Scientist: The target is the copper chaperone PCu(A)C from Sphingomonadales: MLKKMRKSHSRQAMLGFLAVLAACDTSPRVEAEDAVITLPALAGRPGAAYFRLETNQAGDRLLRVETDAAGRAELHETMTAGGMAGMAPLASAPFDTDGTLAFTPGGRHAMLFDMKPGFAAGSKAKMTFTFEKAPPLTIVADVRGPGQGSADHQGH

The starting nanobody, numbered sequentially, is: QLQLVESGGGLVQAGGSLRLSCTASGSAFEMGWFRQGPGKEREFVASIYVSLGITYYADSVKGRFTISRDNAKNTLYLQMNSLKSEDTAVYYCAASTDPDISPDFNHWGKGTRVTVSS

Computed backbone of the complex, before any changes:
């Protein structure tokens, strides 16, 4: 798994080394880290998907998320302005200029509607990511109980 | 801390209507109504994702109750129509300030009593 290796390498070495590697690597590639599906606390309510993506395709964007654990997914972002909390739909989510894209509580998320039976906490589900430029990516996500999203989030 | 104050409870005859209100002292990502009847555990009634406007209802109230919100007044409503004796309960306003989509509700009002008489 590349999550901590890409972020836990030296920031200075990673930035310089990634620029050189990007110039030499022509294969389109997206990798996913920390992919989790959080079950709703109450039956019938939506679940959530959180993940981190990394790409070598400059200017790419995430268009859609799908999973066998839900009927459909919508991309949303959390907004906080003037002390007001809110969520807004996203048609797409661009990768940052360093090639990263994070969906975490308090930021962006995939809202999962019509959660399907058979996906209890501790089980696995498939997630498929569709991009503007890169080929689709399918991975296995961990299914967790309510309030068990990313382990990296504190004080929320 | 976010504070929630319910109002609008009272005595009503079966088949009647009531509207409950809940004023919040701050913002939340999700708000909802729960109720607790005599000798029963607290149960979910309805919720709304505040900015998205997406709503959910318990099966027992679907088609009879409508959750709504006045964003300018920071006030949550529960319109209760076609009331039945089994709707008798203390109704609690609840909110989540957790940005996680699937949160536990972490703020609760003190409740307002609804009694439906036959």

Every structure and binding outcome here comes from computation rather than experiment.

What does S102T do in the binder's CDR3?

Colleague: The predicted effect is neutral, so the parent sequence stays. Serine rests against target P40. Threonine keeps that contact, adds target T38, L39 and G47, and hydrogen-bonds to T38 and the target's G147 backbone. The contacts don't explain why this brings no gain.

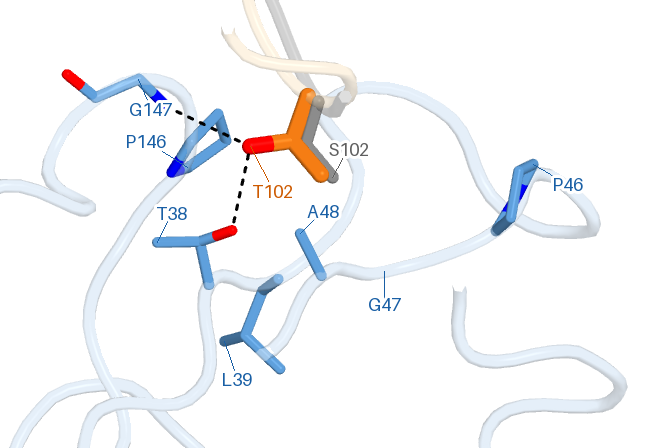
S102T, with the old side chain gray, the new one orange, and target residues including T38, L39, G47 and G147 blue. Only one of the repeated predictions is pictured each time, with dashes for its possible hydrogen bonds; only those that persist from model to model count as bonds in the text.

Scientist: How about F29W/E30T/S47Q?

Colleague: The predicted effect is strongly negative. In the parent sequence, CDR1's F29 lies against target T78 and A85 through M87, binder E30 forms a salt bridge with target R45, and binder S47 grazes that arginine. The mutant has no reliable pose. Lost charge or added bulk could be responsible, but the swaps can't be separated.

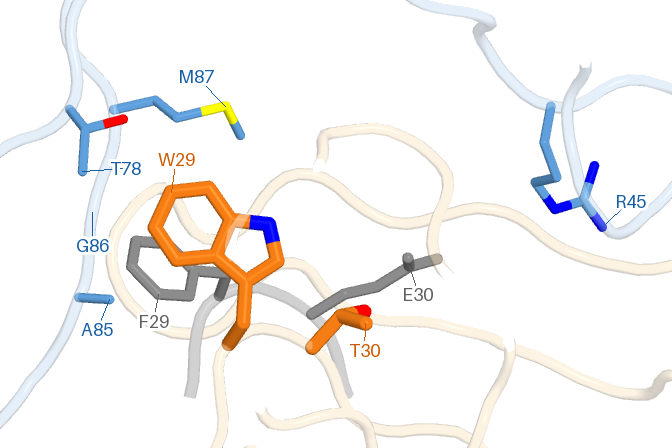
F29W/E30T with target R45, T78, A85, G86 and M87.

Scientist: And S27T, in CDR1?

Colleague: Its predicted effect is neutral, and it isn't kept. Serine hydrogen-bonds to the backbone of target G83 and A85, whereas threonine only brushes them. That suggests these bonds contribute little.

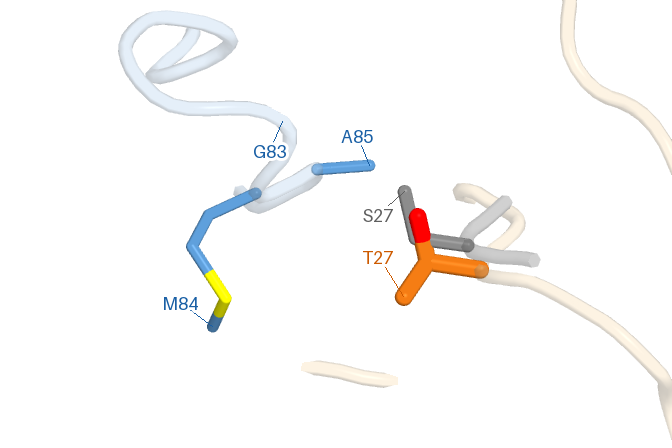
S27T beside target G83, M84 and A85.

Scientist: What happens with I101R in CDR3?

Colleague: It has a large negative predicted effect. Isoleucine sits among target P46, A48, M87, H109 and M111, a mostly nonpolar patch. Arginine retains only the M111 packing and brings its positive charge near target R45. Neighboring binder residues gain contacts, but repulsion and lost packing probably outweigh them.

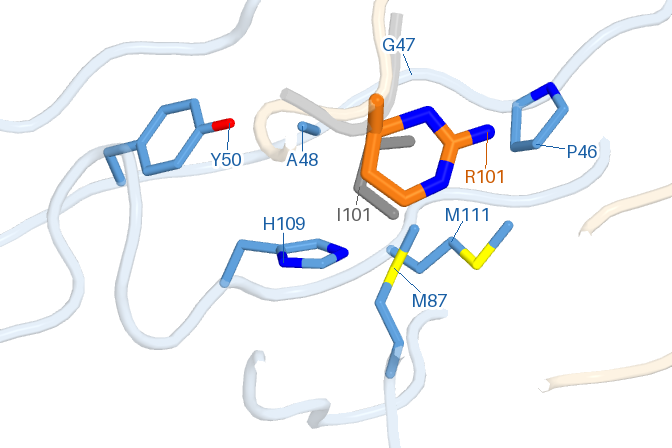
I101R amid target P46, A48, M87, H109 and M111.

Scientist: What about S27P/Y49G/I54M?

Colleague: The predicted effect is sharply negative, and the mutant can't be placed with confidence. In the parent's CDR2, Y49 covers target P46 and M111, and I54 meets target F113. Glycine removes the ring entirely, while proline removes the hydroxyl of binder S27. Losing the ring is a plausible cause, though it isn't isolated.

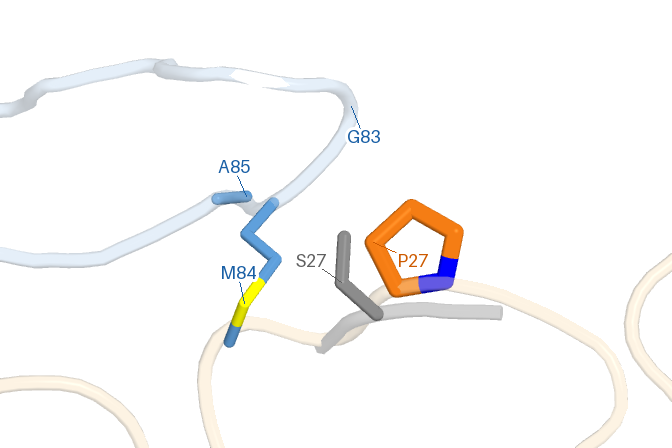
The S27P swap with target G83, M84 and A85.

Scientist: How does E30Y fare?

Colleague: Its predicted effect is strongly negative. Tyrosine can't replace glutamate's salt bridge with target R45, and no dependable pose emerges. The missing charge may be the problem, although this swap also adds a bulky ring.

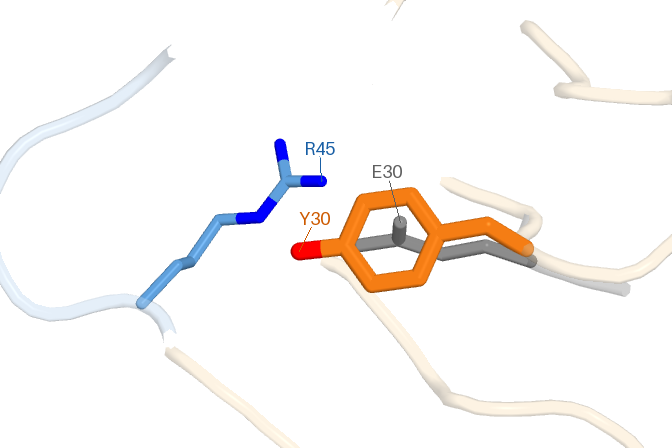
E30Y overlaid on the parent's pose, with target R45.

Scientist: What comes of S47T/S102T/D104P?

Colleague: The predicted effect is positive, and this becomes the parent sequence. Binder T102 makes the contacts seen earlier, now adding target A48 and a backbone-to-backbone hydrogen bond with target A41. Binder T47, just before CDR2, lightly touches target L42 and R45, while binder P104 skims target A41 and P146. Proline might steady CDR3 by restricting its backbone. Since S102T alone is neutral, the gain seems to need at least one of the other swaps.

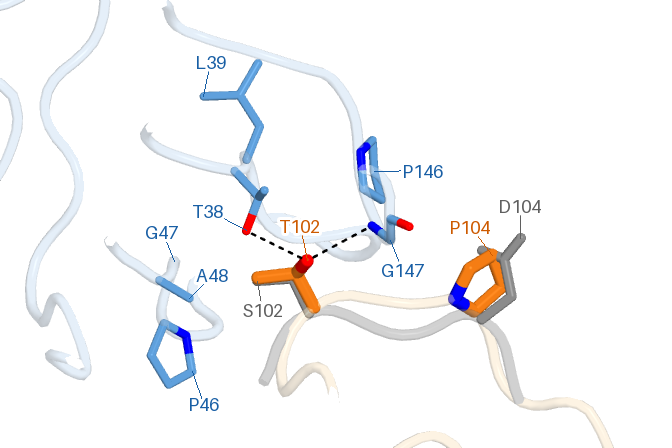
S102T/D104P with target T38, L39, G47, A48, P146 and G147.

Scientist: And A28F, in CDR1?

Colleague: Here the predicted effect is negative. Alanine and phenylalanine both make only glancing contact with target A85, so the contacts don't explain the drop. The ring may simply find nowhere to bury itself.

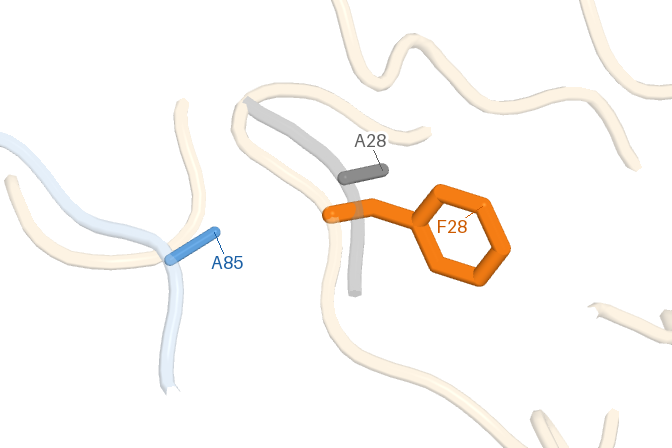
A28F near target A85.

Scientist: What does E30Y/Y56N/D100S do?

Colleague: The predicted effect is heavily negative, with no trustworthy pose. Besides removing the bridge to target R45, it replaces binder Y56, which lies along target G44 through P46, and binder D100, which hydrogen-bonds to target Y50 and the G149 backbone. E30Y is already very damaging alone, so this says little about the other two.

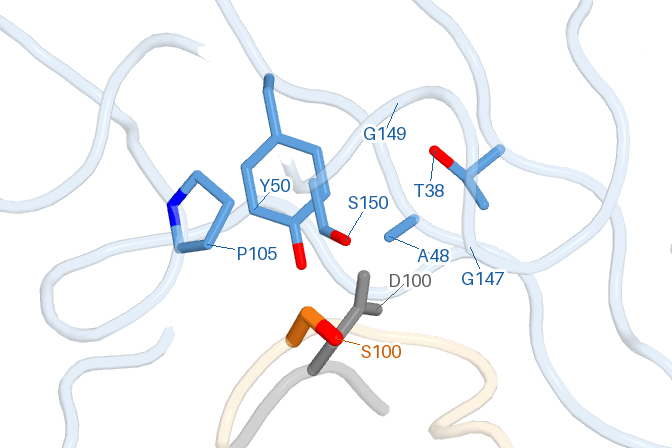
The D100S swap with target T38, Y50, P105, G147 and G149.

Scientist: How about P103A, in CDR3?

Colleague: That swap has a positive predicted effect and joins the parent sequence. Both proline and alanine only skim target A41, P146 and G147. The gains appear nearby: binder P99 meets target P105, and binder D100 hydrogen-bonds to target T38 and the Q148 backbone. Releasing proline's constraint may let the loop settle more closely.

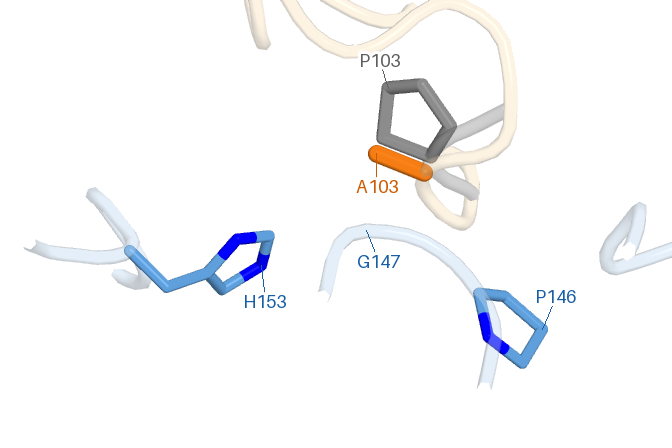
P103A with target P146, G147 and H153.

Scientist: What happens with E30A?

Colleague: The predicted effect is negative, by a wide margin. Alanine loses the salt bridge to target R45 and makes no lasting contact. Binder Y49 also loses a hydrogen bond to that arginine, and binder F29 leaves target M87, although binder F44 gains contact with the arginine. With both small and large replacements faring badly, the carboxylate is probably what matters.

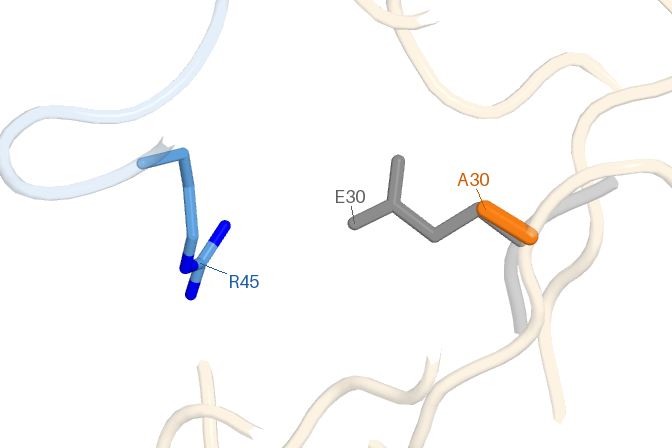
E30A next to target R45.

Scientist: And I101F?

Colleague: Its predicted effect is positive, making this mutant the parent sequence. Phenylalanine keeps isoleucine's contacts with target A48, M87, H109 and M111, and adds P46 and G47. Binder Y49 reaches target M87 as binder F29 loses it, and binder P99 gains a backbone hydrogen bond with target G106. The larger nonpolar side chain seems to fill this patch more fully.

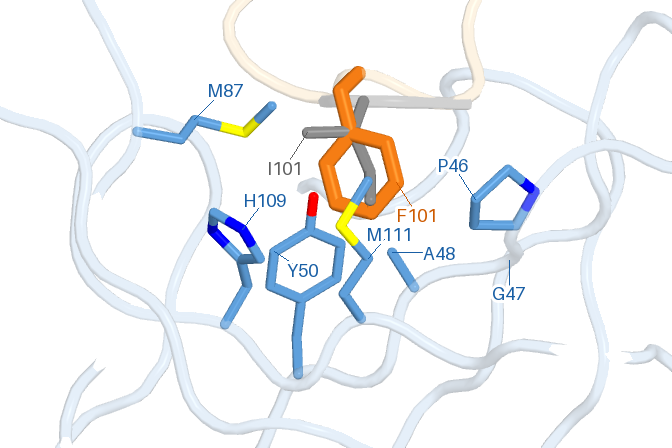
I101F among target P46, G47, A48, M87, H109 and M111.

Scientist: What about F101Y?

Colleague: The predicted effect is neutral, so phenylalanine stays. Tyrosine touches the same residues and adds a hydrogen bond to the target's G47 backbone. The ring probably does the work, with the new bond perhaps just repaying the cost of taking a hydroxyl out of water.

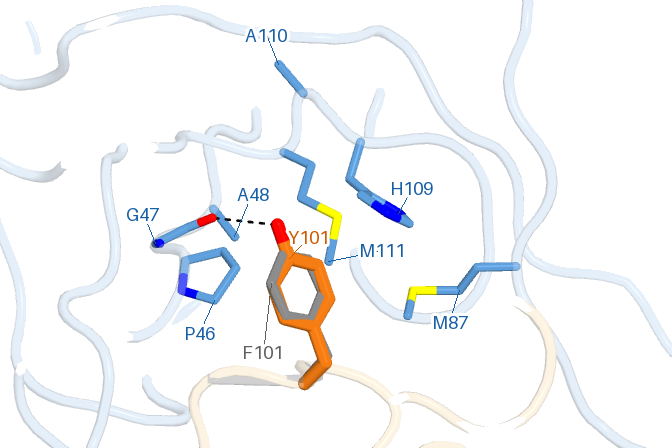
F101Y with target P46, G47, A48, M87, H109 and M111.

Scientist: How does L52Y fare in CDR2?

Colleague: It has a strongly negative predicted effect. Leucine nestles against target H76, M87 and M111. Tyrosine keeps H76 and M111, reaches target P89 and hydrogen-bonds to target E74, but loses M87. A close fit against that methionine may be worth more than the extra reach.

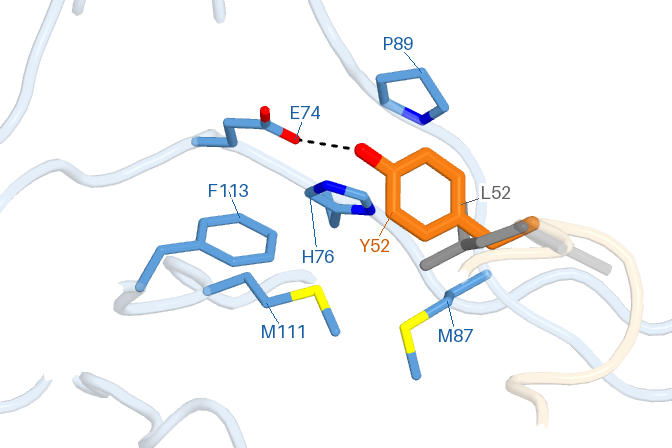
L52Y with target E74, H76, M87, P89 and M111.

Scientist: What does I54V/F101L/A103L give?

Colleague: A large negative predicted effect. The shorter binder V54 scarcely reaches target F113. Binder L101 touches the same residues as phenylalanine, binder L103 meets target G147, and both leucines hydrogen-bond through their backbones to target R45. Despite some other gains, binder P99 loses target P105 and its bond to G106, and binder D100 loses its bond to target T38. A shifted CDR3 or looser CDR2 packing could explain it, but no single swap can be blamed.

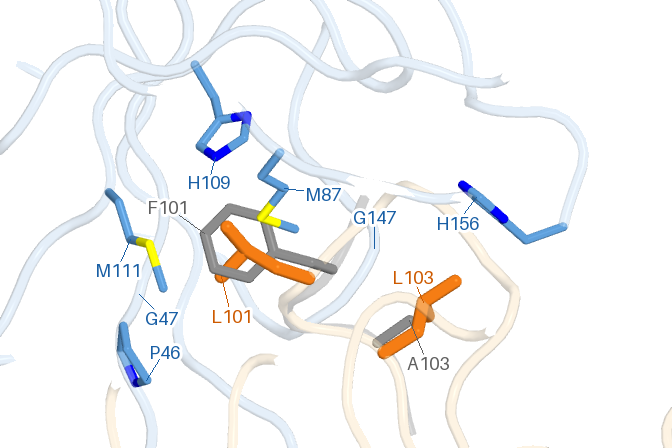
F101L/A103L with target P46, M87, H109, M111 and G147.

Scientist: And S27P/Y56R/T102V?

Colleague: For this mutant, the predicted effect is strongly negative. Binder P27 rests on target G83 and M84. Binder R56 bonds to the target's G44 backbone, but gives up tyrosine's contact with target P46 and puts a positive charge beside target R45. Binder V102 resembles threonine in shape but lacks its hydroxyl, losing the bonds to target T38 and G147. Binder P99 and D100 lose the same contacts as in the previous mutant. Any of these changes could contribute.

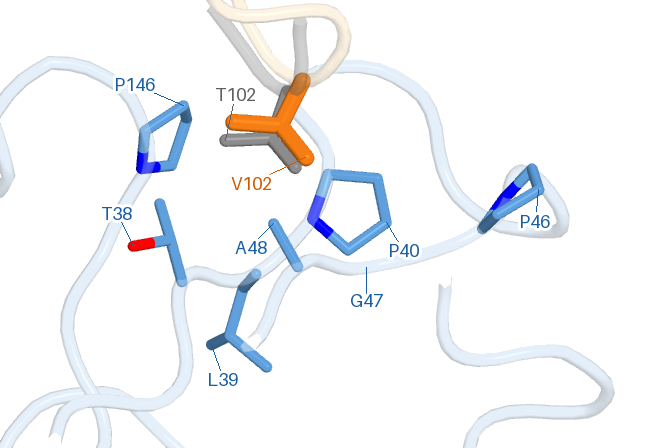
The T102V swap with target T38, L39, P40, G47 and A48.

Scientist: What happens with L52D?

Colleague: The predicted effect is steeply negative. Leucine's packing against target H76, M87 and M111 dwindles to a light touch on M87. Binder F29 also loses target T78 and G86, and binder Y49 loses target P46, though binder P104 gains target P146. A charged carboxylate probably suits this methionine-rich surface poorly.

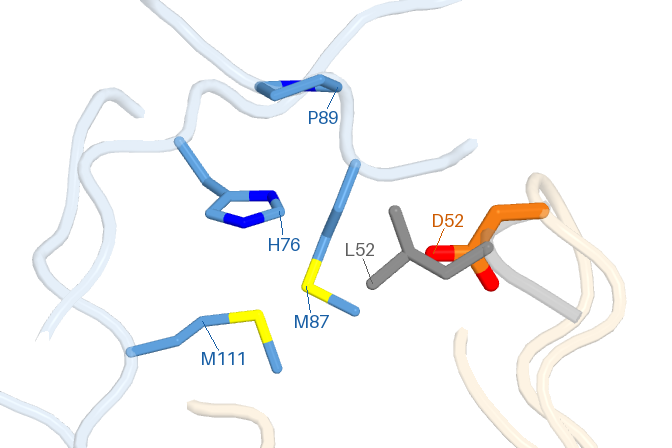
L52D with target H76, M87, P89 and M111.

Scientist: And L52N?

Colleague: Again the predicted effect is strongly negative. Asparagine only grazes target H76, M87 and M111, and binder F29 loses target G86. New contacts from binder S27 and S51 don't compensate. Since asparagine is uncharged, charge alone can't explain this position. All three replacements weaken its packing on target M87, suggesting that leucine's shape and nonpolar character both matter.

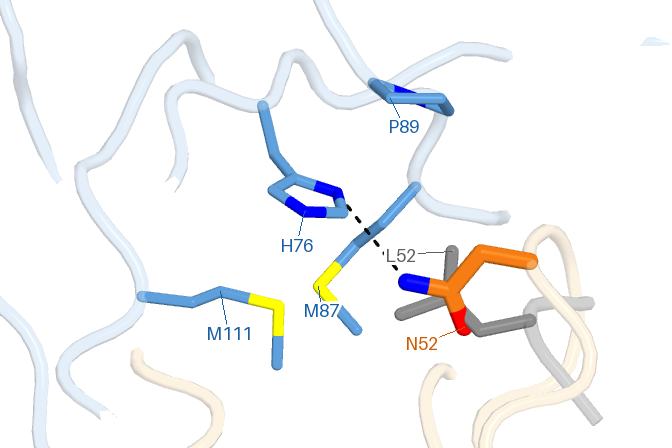
L52N with target H76, M87, P89 and M111.

Scientist: Which design comes out best overall?

Colleague: The one carrying S47T/I101F/S102T/P103A/D104P. Relative to the start, the combined predicted effect is strongly positive, and the interface is modelled with confidence. Its sequence is: QLQLVESGGGLVQAGGSLRLSCTASGSAFEMGWFRQGPGKEREFVATIYVSLGITYYADSVKGRFTISRDNAKNTLYLQMNSLKSEDTAVYYCAASTDPDFTAPFNHWGKGTRVTVSS

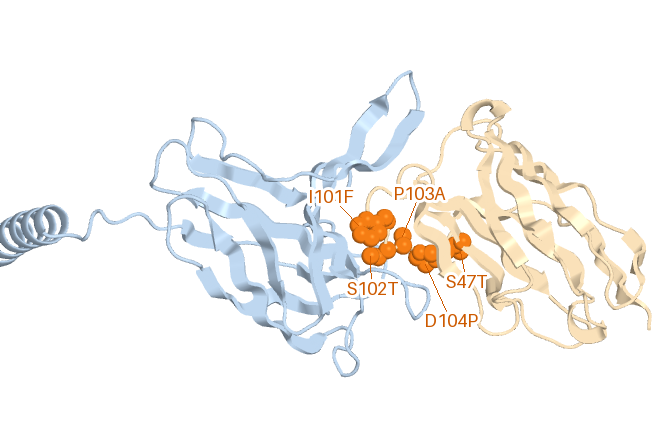
The final complex, with the target pale blue, the binder pale orange, and side chains that differ from the start as orange spheres.

Scientist: So what does this target want from a binder?

Colleague: The predictions favor nonpolar packing around target P46, M87 and M111, with a charge partner for target R45. On the binder, that means an aromatic ring at 101, either phenylalanine or tyrosine, leucine at 52, and glutamate at 30. Single swaps support each of these.

In CDR3, they favor alanine over proline at 103. The preferred loop has D100 hydrogen-bonding to target T38 and Y50, T102 bonding to target T38, A41 and G147, and prolines at 99 and 104. Elsewhere, binder F29, Y49, I54 and Y56 supply nonpolar surface, binder F34 and F44 cover target L42, and binder T47 bonds to target R45, though their individual contributions are untested. Binder position 27 tolerates threonine.

The predictions argue against removing the binder's acid at 30, placing a positive charge at 101, putting a polar or bulky residue at 52, or adding a ring at 28. Extra hydrogen bonds alone don't reliably improve predicted binding, especially when they come at the expense of close nonpolar packing.